The binding site on this 4'-phosphopantetheinyl transferase domain-containing protein, from a Flavobacteriales bacterium, posed a problem of mixed chemistry. Lysines and arginines lay among acidic side chains, aromatic rings and exposed loop backbone, so a partner had to cover greasy surface while accommodating charges of both signs.

The target sequence: MPLLLKKEENNNTVLIWEISEPLKKLISLSSNTDCSHLKNDKRKKEFLACRILLNIYNKELKISYSKNGAPNLNNHQYISISHSDDLVCIIISDKKIGIDIEMISDKSLRLKEKFINSHHTKLNKEKSTLIWCIKEAVFKFHEIGNVDFIKHISVREFIIKENGEIDISFKKNTLKSYYFKVGNSYLAYVCK

The starting design, a 63-residue minibinder: MDDEYKLEKIRRYLSYIVGVDITDEIDDSDLVKSARRIEEKLKSLGVESSAVFARLDFILDDD

Folding the sequences together gives this model.
Amino acid sequence: MPLLLKKEENNNTVLIWEISEPLKKLISLSSNTDCSHLKNDKRKKEFLACRILLNIYNKELKISYSKNGAPNLNNHQYISISHSDDLVCIIISDKKIGIDIEMISDKSLRLKEKFINSHHTKLNKEKSTLIWCIKEAVFKFHEIGNVDFIKHISVREFIIKENGEIDISFKKNTLKSYYFKVGNSYLAYVCK
Amino acid sequence: MDDEYKLEKIRRYLSYIVGVDITDEIDDSDLVKSARRIEEKLKSLGVESSAVFARLDFILDDD
């Protein structure tokens, strides 16, 4: 019910929590982490679940945020965080990393003109959701902002699968994206 | 409830990630009006990043 996945791949650790607990339970599981700065209960649950996952990985680690909103750890490792629907995920790595998880729906397909800049055959809600995840992961990998999804990030034509790898062009550099399906969501992460 | 969640995500995104103060643009009782005012402010400040507007549109869209 709580921890859905802990997976090590490509020298990264991915952890996923599926939220089903009431707020008071999540507060207790997080060792009474203070979430009083948040108003919305769903946001509080997402915040607390993230800290629970971090404690499962290493209880000594703490998250802080840089001026541009990027999360940092109090050691030399990198963290990236995402949540969608009832899922919260983190990725921890020795290298710069970005992660995104998104429930498969028609939302990304309706908005495709805002972020898809290249031809894609058989563009359906699954494929458009994954492309959105990849571009969000690149944004988080970069951290310093000033990213244009249309101009700066290109995703090559690909055949979507349950999991896979896709090479990404970002401002004339090549990045690797890795993805897999989690329930009715796609999770993607990006690194060099 | 859904609207409150969306507004809290937008407030966090713009306050921390983009660094834009939108306190005067938010009406907690009217998401659509708030979103319109926020978009007008961003455009007036010269924000042109497709990531910013795509992310805002993604938050606002009903699934």

All structures and binding effects described here were computed, and none was measured. In each round a script made changes to the incumbent, the best design up to that point.

## Round 1: Arg12, Ser15 and Arg55

The binder received glutamate in place of Arg12, alanine in place of Ser15 and lysine in place of Arg55. In helix 1, Arg12 had sat near the target's like-charged Arg43, and Ser15 had made no lasting contact. Arg55, in helix 4, had formed a salt bridge with the target's Glu136.

Predicted affinity rose sharply, and this variant became the incumbent. Glu12 paired with the target's Arg43 and hydrogen-bonded to its His83, which the binder's Lys9 now reached too. Ala15 grazed the target's Gly69, and Lys55 rested against Glu136. Turning repulsion into attraction at position 12 was the likeliest explanation, though no change was tested alone.

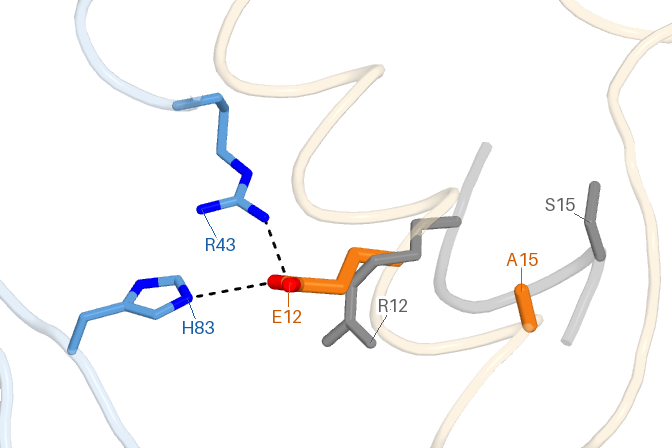
Glutamate in place of Arg12 and alanine in place of Ser15, with old side chains gray, new ones orange, and the target's Arg43 and His83 blue. Throughout, dashed lines are the polar contacts of just the one model drawn; a bond that most other predictions lack is treated as absent in the text.

## Round 2: Lys9, Glu12 and Lys55

Next came arginine in place of Lys9, arginine in place of Glu12 and tyrosine in place of Lys55. On the target, Lys9 of helix 1 had touched His83, Glu12 had engaged Arg43 and His83, and Lys55 had met Glu136.

The modelled interaction got much weaker, and the incumbent stayed. Arg9 formed a salt bridge with the target's Glu102 and Tyr55 lay against its Trp132, but Arg12 again faced Arg43. Renewed repulsion would fit the previous round, although the other changes may have contributed.

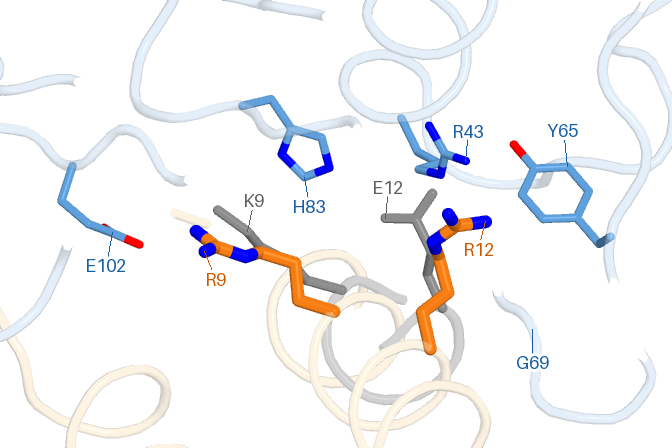
Arginine in place of both Glu12 and Lys9, near the target's Arg43, His83 and Glu102.

## Round 3: Glu8 and Glu48

Two acids were shortened, with aspartate in place of both Glu8 and Glu48. Glu8, in helix 1, had touched the target's Arg43 and hydrogen-bonded to its backbone at Lys39 and Asn40. Glu48, in a loop, had only brushed the target's Asn146.

Predicted affinity rose, and both changes were carried forward. Asp8 kept only the Arg43 contact. Asp48 gained a backbone hydrogen bond to the target's Val147, a salt bridge with its Lys151 and contact with its His152. These gains plausibly outweighed the lost bonds and the nearness of the target's Asp148.

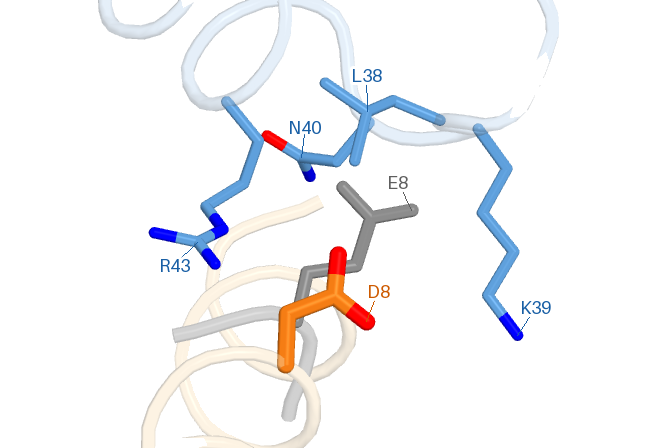
Aspartate in place of Glu8, beside the target's Lys39, Asn40 and Arg43.

## Round 4: Tyr13

The sole change was arginine in place of Tyr13, a helix 1 residue that had made glancing contact with the target's Lys140.

The modelled interaction got stronger, giving a new incumbent. Arg13 formed a salt bridge with the target's Glu136 and leaned on its Phe139, while the binder's Val52 gained contact with the target's Gly145. Arginine probably suited this spot because it could pair with an acid while lying against a neighboring ring.

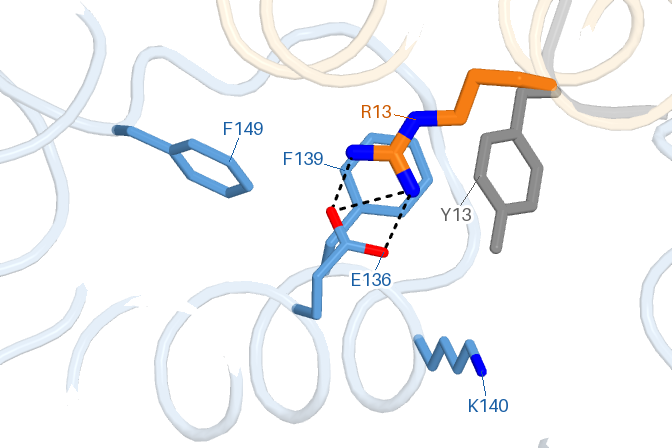
Arginine in place of Tyr13, with the target's Glu136, Phe139 and Lys140.

## Round 5: Phe58 and Asp63

This round put lysine in place of Phe58 and glycine in place of Asp63. Phe58, in helix 4, had nestled among the target's Glu102, Lys107, Ser108, Leu111 and Trp132. The binder's terminal Asp63 had paired with the target's Arg110.

Predicted affinity fell steeply, and neither change was kept. The binder could not be placed reliably, so its new contacts were unknown. Losing the ring, the salt bridge or both could have been responsible.

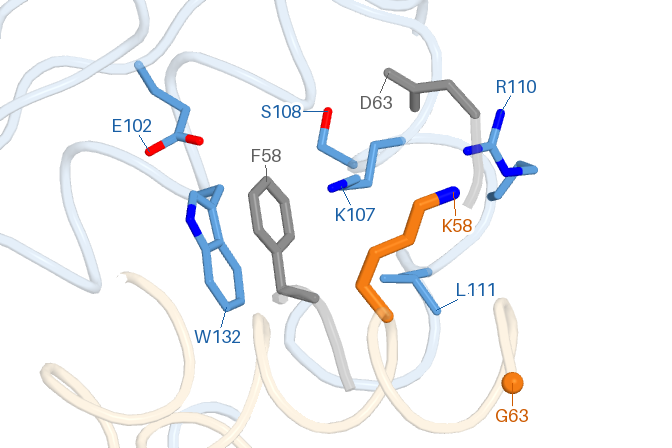
Lysine in place of Phe58 and glycine in place of Asp63, laid onto the incumbent's pose near the target's Arg110, Leu111 and Trp132.

## Round 6: Tyr5

Helix 1 received glutamate in place of Tyr5. The tyrosine had lain against the target's Asn40, Lys42, Arg43 and Glu46, with a hydrogen bond to Glu46.

The modelled interaction became far weaker, so tyrosine stayed. Glu5 formed a salt bridge with the target's Lys42 but sat near the negative Glu46, and the binder's Glu4 lost hold of Asn40. The new ion pair apparently could not replace the ring's broad packing and hydrogen bond.

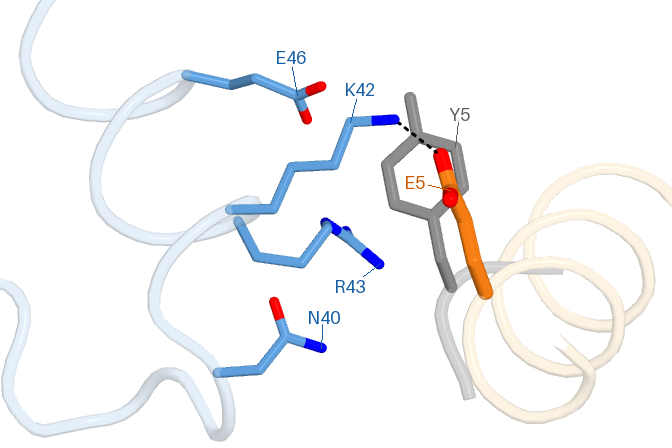
Glutamate in place of Tyr5, among the target's Asn40, Lys42, Arg43 and Glu46.

## Round 7: Val47 and Ala51

The changes were lysine in place of Val47 and phenylalanine in place of Ala51. Val47, in a loop, had no regular partner. Ala51, in helix 4, had fitted against the target's Phe139, Val147 and Phe149, with a backbone hydrogen bond to Val147.

Predicted affinity fell a long way, and the variant was dropped. Lys47 found no partner either. Phe51 added contacts with the target's Gly145 and Asn146, but the binder's Tyr16 and Ile17 lost theirs with Gly145. The larger ring may have crowded that target loop.

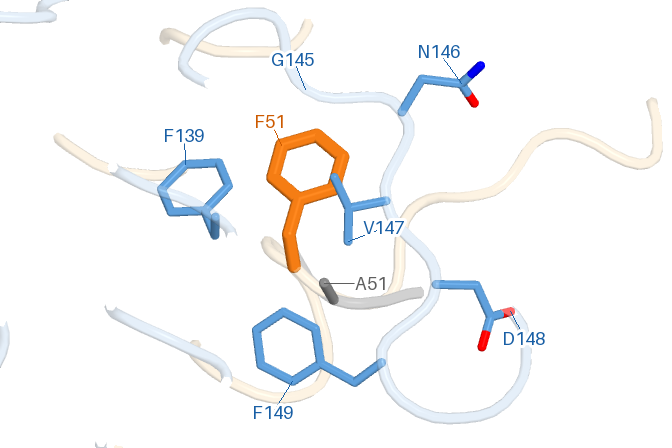
Phenylalanine in place of Ala51, beside the target's Phe139, Gly145, Val147 and Phe149.

## Round 8: Asp2 and Asp8

The binder took asparagine in place of Asp2 and glutamate in place of Asp8. Asp2, in the opening loop, had hydrogen-bonded to the target's Asn40, and Asp8 by now had a salt bridge with the target's Arg43.

Predicted affinity was essentially unchanged, and the incumbent remained. Both interactions survived, and Glu8 added a hydrogen bond to the backbone of Asn40. Either acid thus seemed acceptable at position 8, suggesting that round 3 had owed more to Asp48.

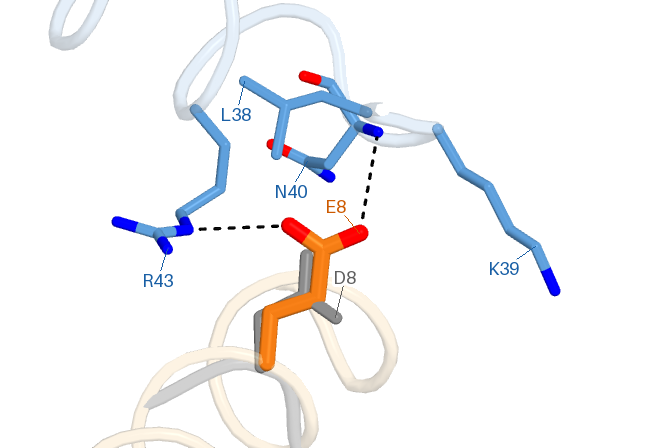
Glutamate in place of Asp8, near the target's Asn40 and Arg43.

## Round 9: Tyr5, Tyr16 and Ala54

This variant had arginine in place of Tyr5, glutamine in place of Tyr16 and valine in place of Ala54. Tyr5 had covered the patch around the target's Glu46. Tyr16, in helix 1, had touched the target's Ala70, Phe139, Glu143 and Gly145, and Ala54, in helix 4, the target's Trp132 and Phe149.

A much weaker modelled interaction ruled it out. On the target, Arg5 paired with Glu46, Gln16 kept Phe139 but moved its backbone bond from Gly145 to Asn68, and Val54 met Lys114, Phe115 and Trp132. Lost aromatic packing was a plausible cause, though the changes could not be separated.

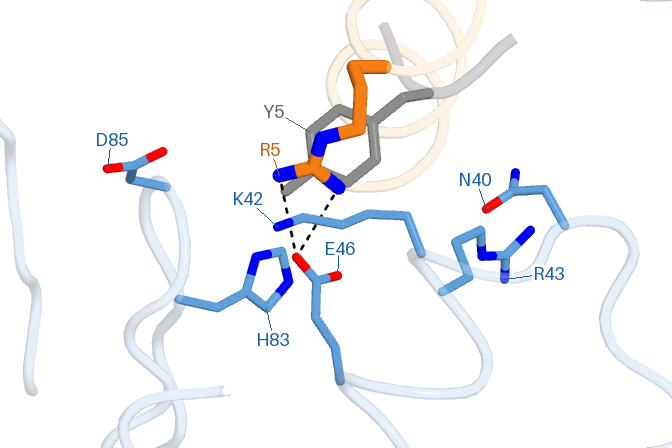
Arginine in place of Tyr5, with the target's Asn40, Lys42, Arg43 and Glu46.

## Round 10: Tyr5, Lys9 and Ser49

Aspartate in place of Tyr5 came with glutamate in place of Lys9 and leucine in place of Ser49. Tyr5 had bonded to the target's Glu46, and Lys9 to its His83, near Arg43. Ser49, in a loop, had skimmed the target from Gly145 to Val147.

Predicted affinity dropped heavily, leaving the incumbent in place. No dependable binding arrangement emerged to explain why, although an acid at position 5 echoed round 6.

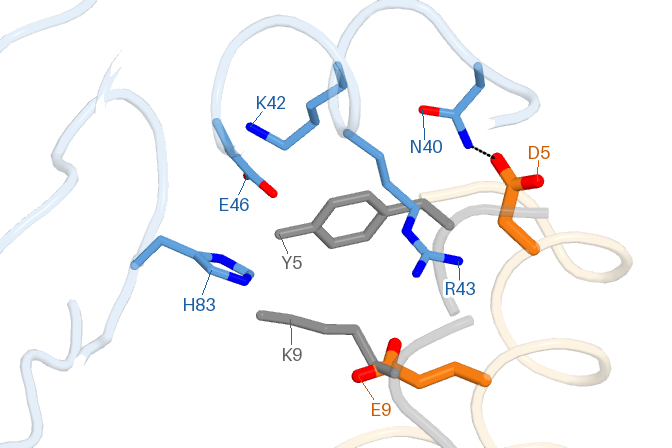
Aspartate in place of Tyr5 and glutamate in place of Lys9, near the target's Arg43, Glu46 and His83.

## Round 11: Tyr5, Lys9 and Ala51

Here the binder carried phenylalanine in place of Tyr5, tyrosine in place of Lys9 and histidine in place of Ala51. The old residues had hydrogen-bonded to the target's Glu46, His83 and Val147, respectively.

The modelled interaction weakened greatly, and nothing was retained. Phe5 kept most of the packing but lost Glu46, which bonded to Tyr9 instead. His51 spread onto the target's Gly145 and Asn146, and the binder's Asp2 and Glu4 let go of the target's Asn40. The missing hydroxyl at position 5 and the bulk at 51 were both suspects.

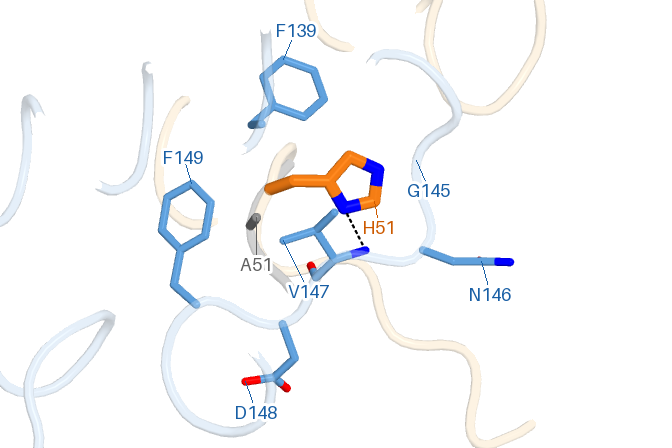
Histidine in place of Ala51, beside the target's Phe139, Gly145, Asn146 and Val147.

## Round 12: Phe58

Lysine in place of Phe58 was tried alone, at the spot where the ring had met the target's Leu111, Trp132 and their neighbors.

Predicted affinity fell sharply, and phenylalanine stayed. Again the binder's position was uncertain, but this change alone sufficed for a loss like that of round 5. A flexible, charged side chain was probably a poor substitute for a ring on greasy surface flanked by the target's Lys107.

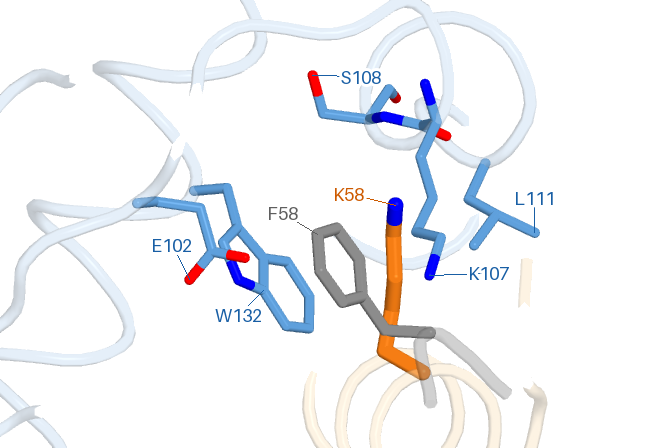
Lysine in place of Phe58, laid onto the incumbent's pose among the target's Lys107, Leu111 and Trp132.

## Round 13: Arg13, Tyr16 and Asp57

The round combined lysine in place of Arg13, phenylalanine in place of Tyr16 and asparagine in place of Asp57. Arg13 had paired with the target's Glu136, and both it and Tyr16 had touched the target's Phe139. Asp57, in helix 4, had paired with the target's Lys114.

The modelled interaction got far weaker, and the variant was discarded. Without a trustworthy structure, the cause stayed open. Each replacement resembled the original, but together they removed a guanidinium group, a hydroxyl and a negative charge.

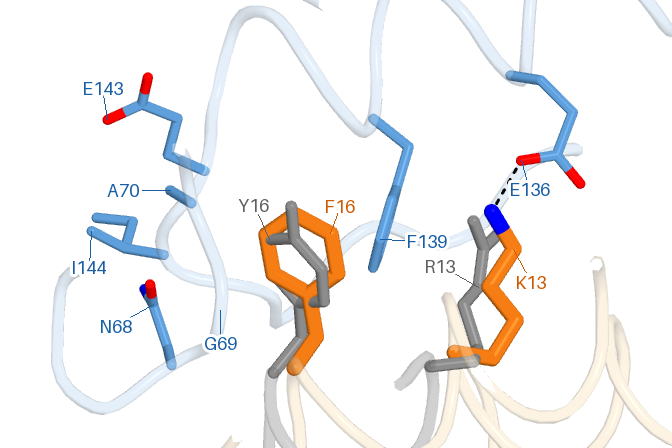
Phenylalanine in place of Tyr16 and lysine in place of Arg13, near the target's Ala70, Glu136, Phe139 and Glu143.

## Round 14: Tyr5

Arginine in place of Tyr5 returned on its own, where the ring had spanned the target's Asn40, Lys42, Arg43 and Glu46.

Predicted affinity fell by a wide margin, and the incumbent held. Arg5 made only a salt bridge with Glu46, and the binder's Asp2 and Tyr16 lost hydrogen bonds. Since either charge had now found a partner here and still fared badly, the tyrosine's shape and hydrogen bond probably mattered more than ion pairing.

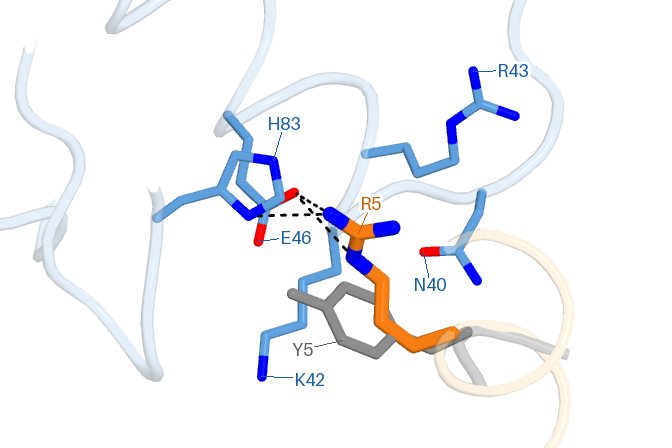
Arginine in place of Tyr5, beside the target's Lys42, Arg43 and Glu46.

## Round 15: Lys43 and Val52

The binder received glutamate in place of Lys43 and isoleucine in place of Val52. Its Lys43, in helix 3, had made no persistent target contact, while Val52, in helix 4, had rested on the target's Phe139 and Gly145.

The modelled interaction was much weaker, so both changes were dropped. Neither new residue held on to the target, and the binder's Glu4 and Tyr5 lost interactions with the target's Asn40. Poorer fit at position 52 or an effect within the binder was possible, but the contacts did not fully explain so large a loss.

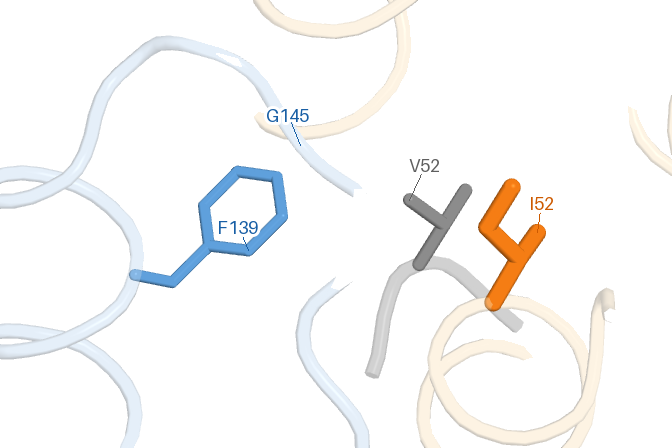
Isoleucine in place of Val52, with the target's Phe139 and Gly145.

## Round 16: Asp8, Tyr16 and Ala54

The changes were asparagine in place of Asp8, isoleucine in place of Tyr16 and phenylalanine in place of Ala54. On the target, Asp8 had paired with Arg43, Tyr16 had reached Ala70, Phe139, Glu143 and Gly145, and Ala54 had met Trp132 and Phe149.

Predicted affinity fell far below that of the incumbent, which stayed. The binder shifted, bringing Asn8 to the target's His83 and Phe54 to its Asp148 and Phe149, while Ile16 kept only Phe139. Bulk at position 54 may have displaced a binder whose other anchors were loosened.

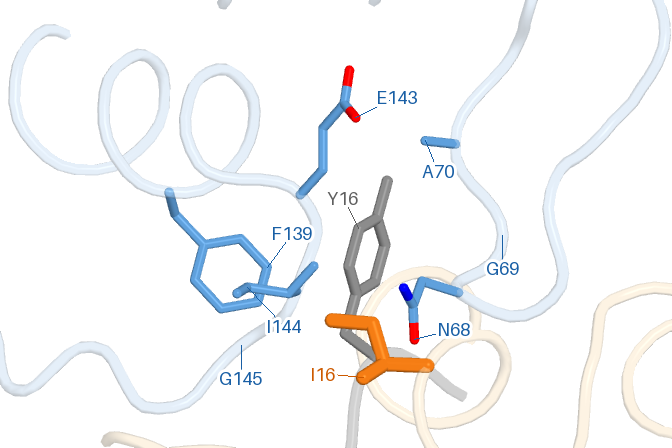
Isoleucine in place of Tyr16, near the target's Ala70, Phe139, Glu143 and Gly145.

## Round 17: Phe58 and Asp61

Lysine in place of Phe58 was joined by glutamate in place of Asp61. Both old residues had touched the target's Lys107 and Leu111, and Asp61, in the tail, had paired with the target's Arg110.

The modelled interaction weakened severely, and the changes were rejected. The complex could not be predicted with confidence. The longer acid evidently did not make up for the missing ring, and its own effect remained unknown.

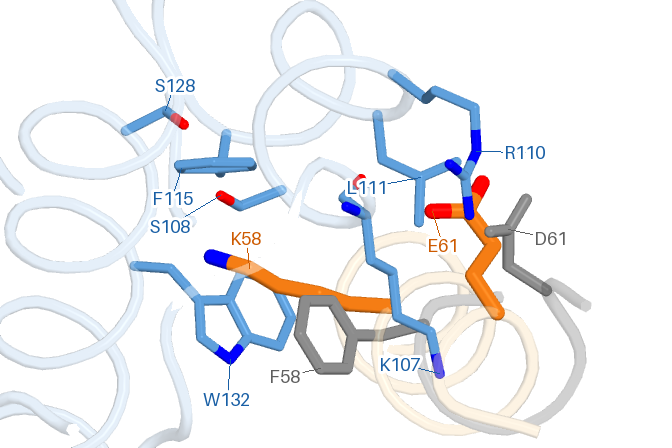
Lysine in place of Phe58 and glutamate in place of Asp61, laid onto the incumbent's pose near the target's Lys107, Arg110, Leu111 and Trp132.

## What the predictions favored

The best design overall was the incumbent from round 4: MDDEYKLDKIRERLAYIVGVDITDEIDDSDLVKSARRIEEKLKSLGVDSSAVFAKLDFILDDD

It differed from the start by Asp8, Glu12, Arg13, Ala15, Asp48 and Lys55. Its interface was modelled with confidence, and its predicted affinity was far higher.

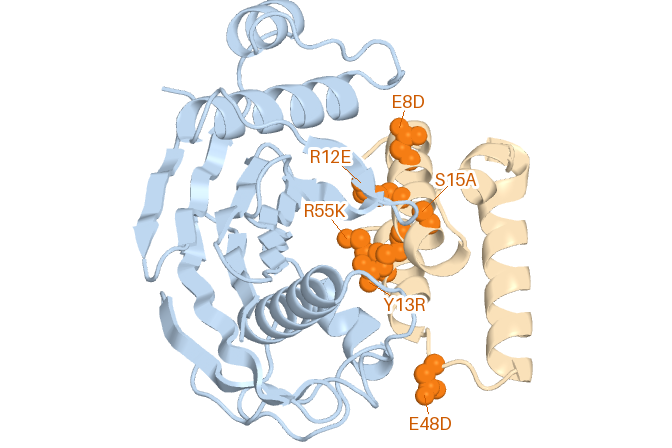
The whole final complex, with the target pale blue, the binder pale orange and the side chains that differ from the start as orange spheres.

The predictions favored two aromatic anchors on the binder, each supported by changes made alone: Tyr5 against the target's Asn40, Lys42, Arg43 and Glu46, and Phe58 against the target's Leu111 and Trp132. Between them, they favored arginine at binder position 13, reaching the target's Glu136 and Phe139.

Less directly, combined changes pointed to acids at binder positions 8 and 12 facing the target's Arg43, aspartate at 48 by the target's Lys151, and tyrosine at 16. Along the target's Phe139 and its loop from Gly145 to Phe149, the binder's compact Ala51, Val52 and Ala54 appeared preferable, probably because they allowed close backbone hydrogen bonding.

The predictions argued against trading either anchor for a charge and, more tentatively, against a positive charge at binder position 12 or extra bulk at 51, 52 and 54, even where it added contacts.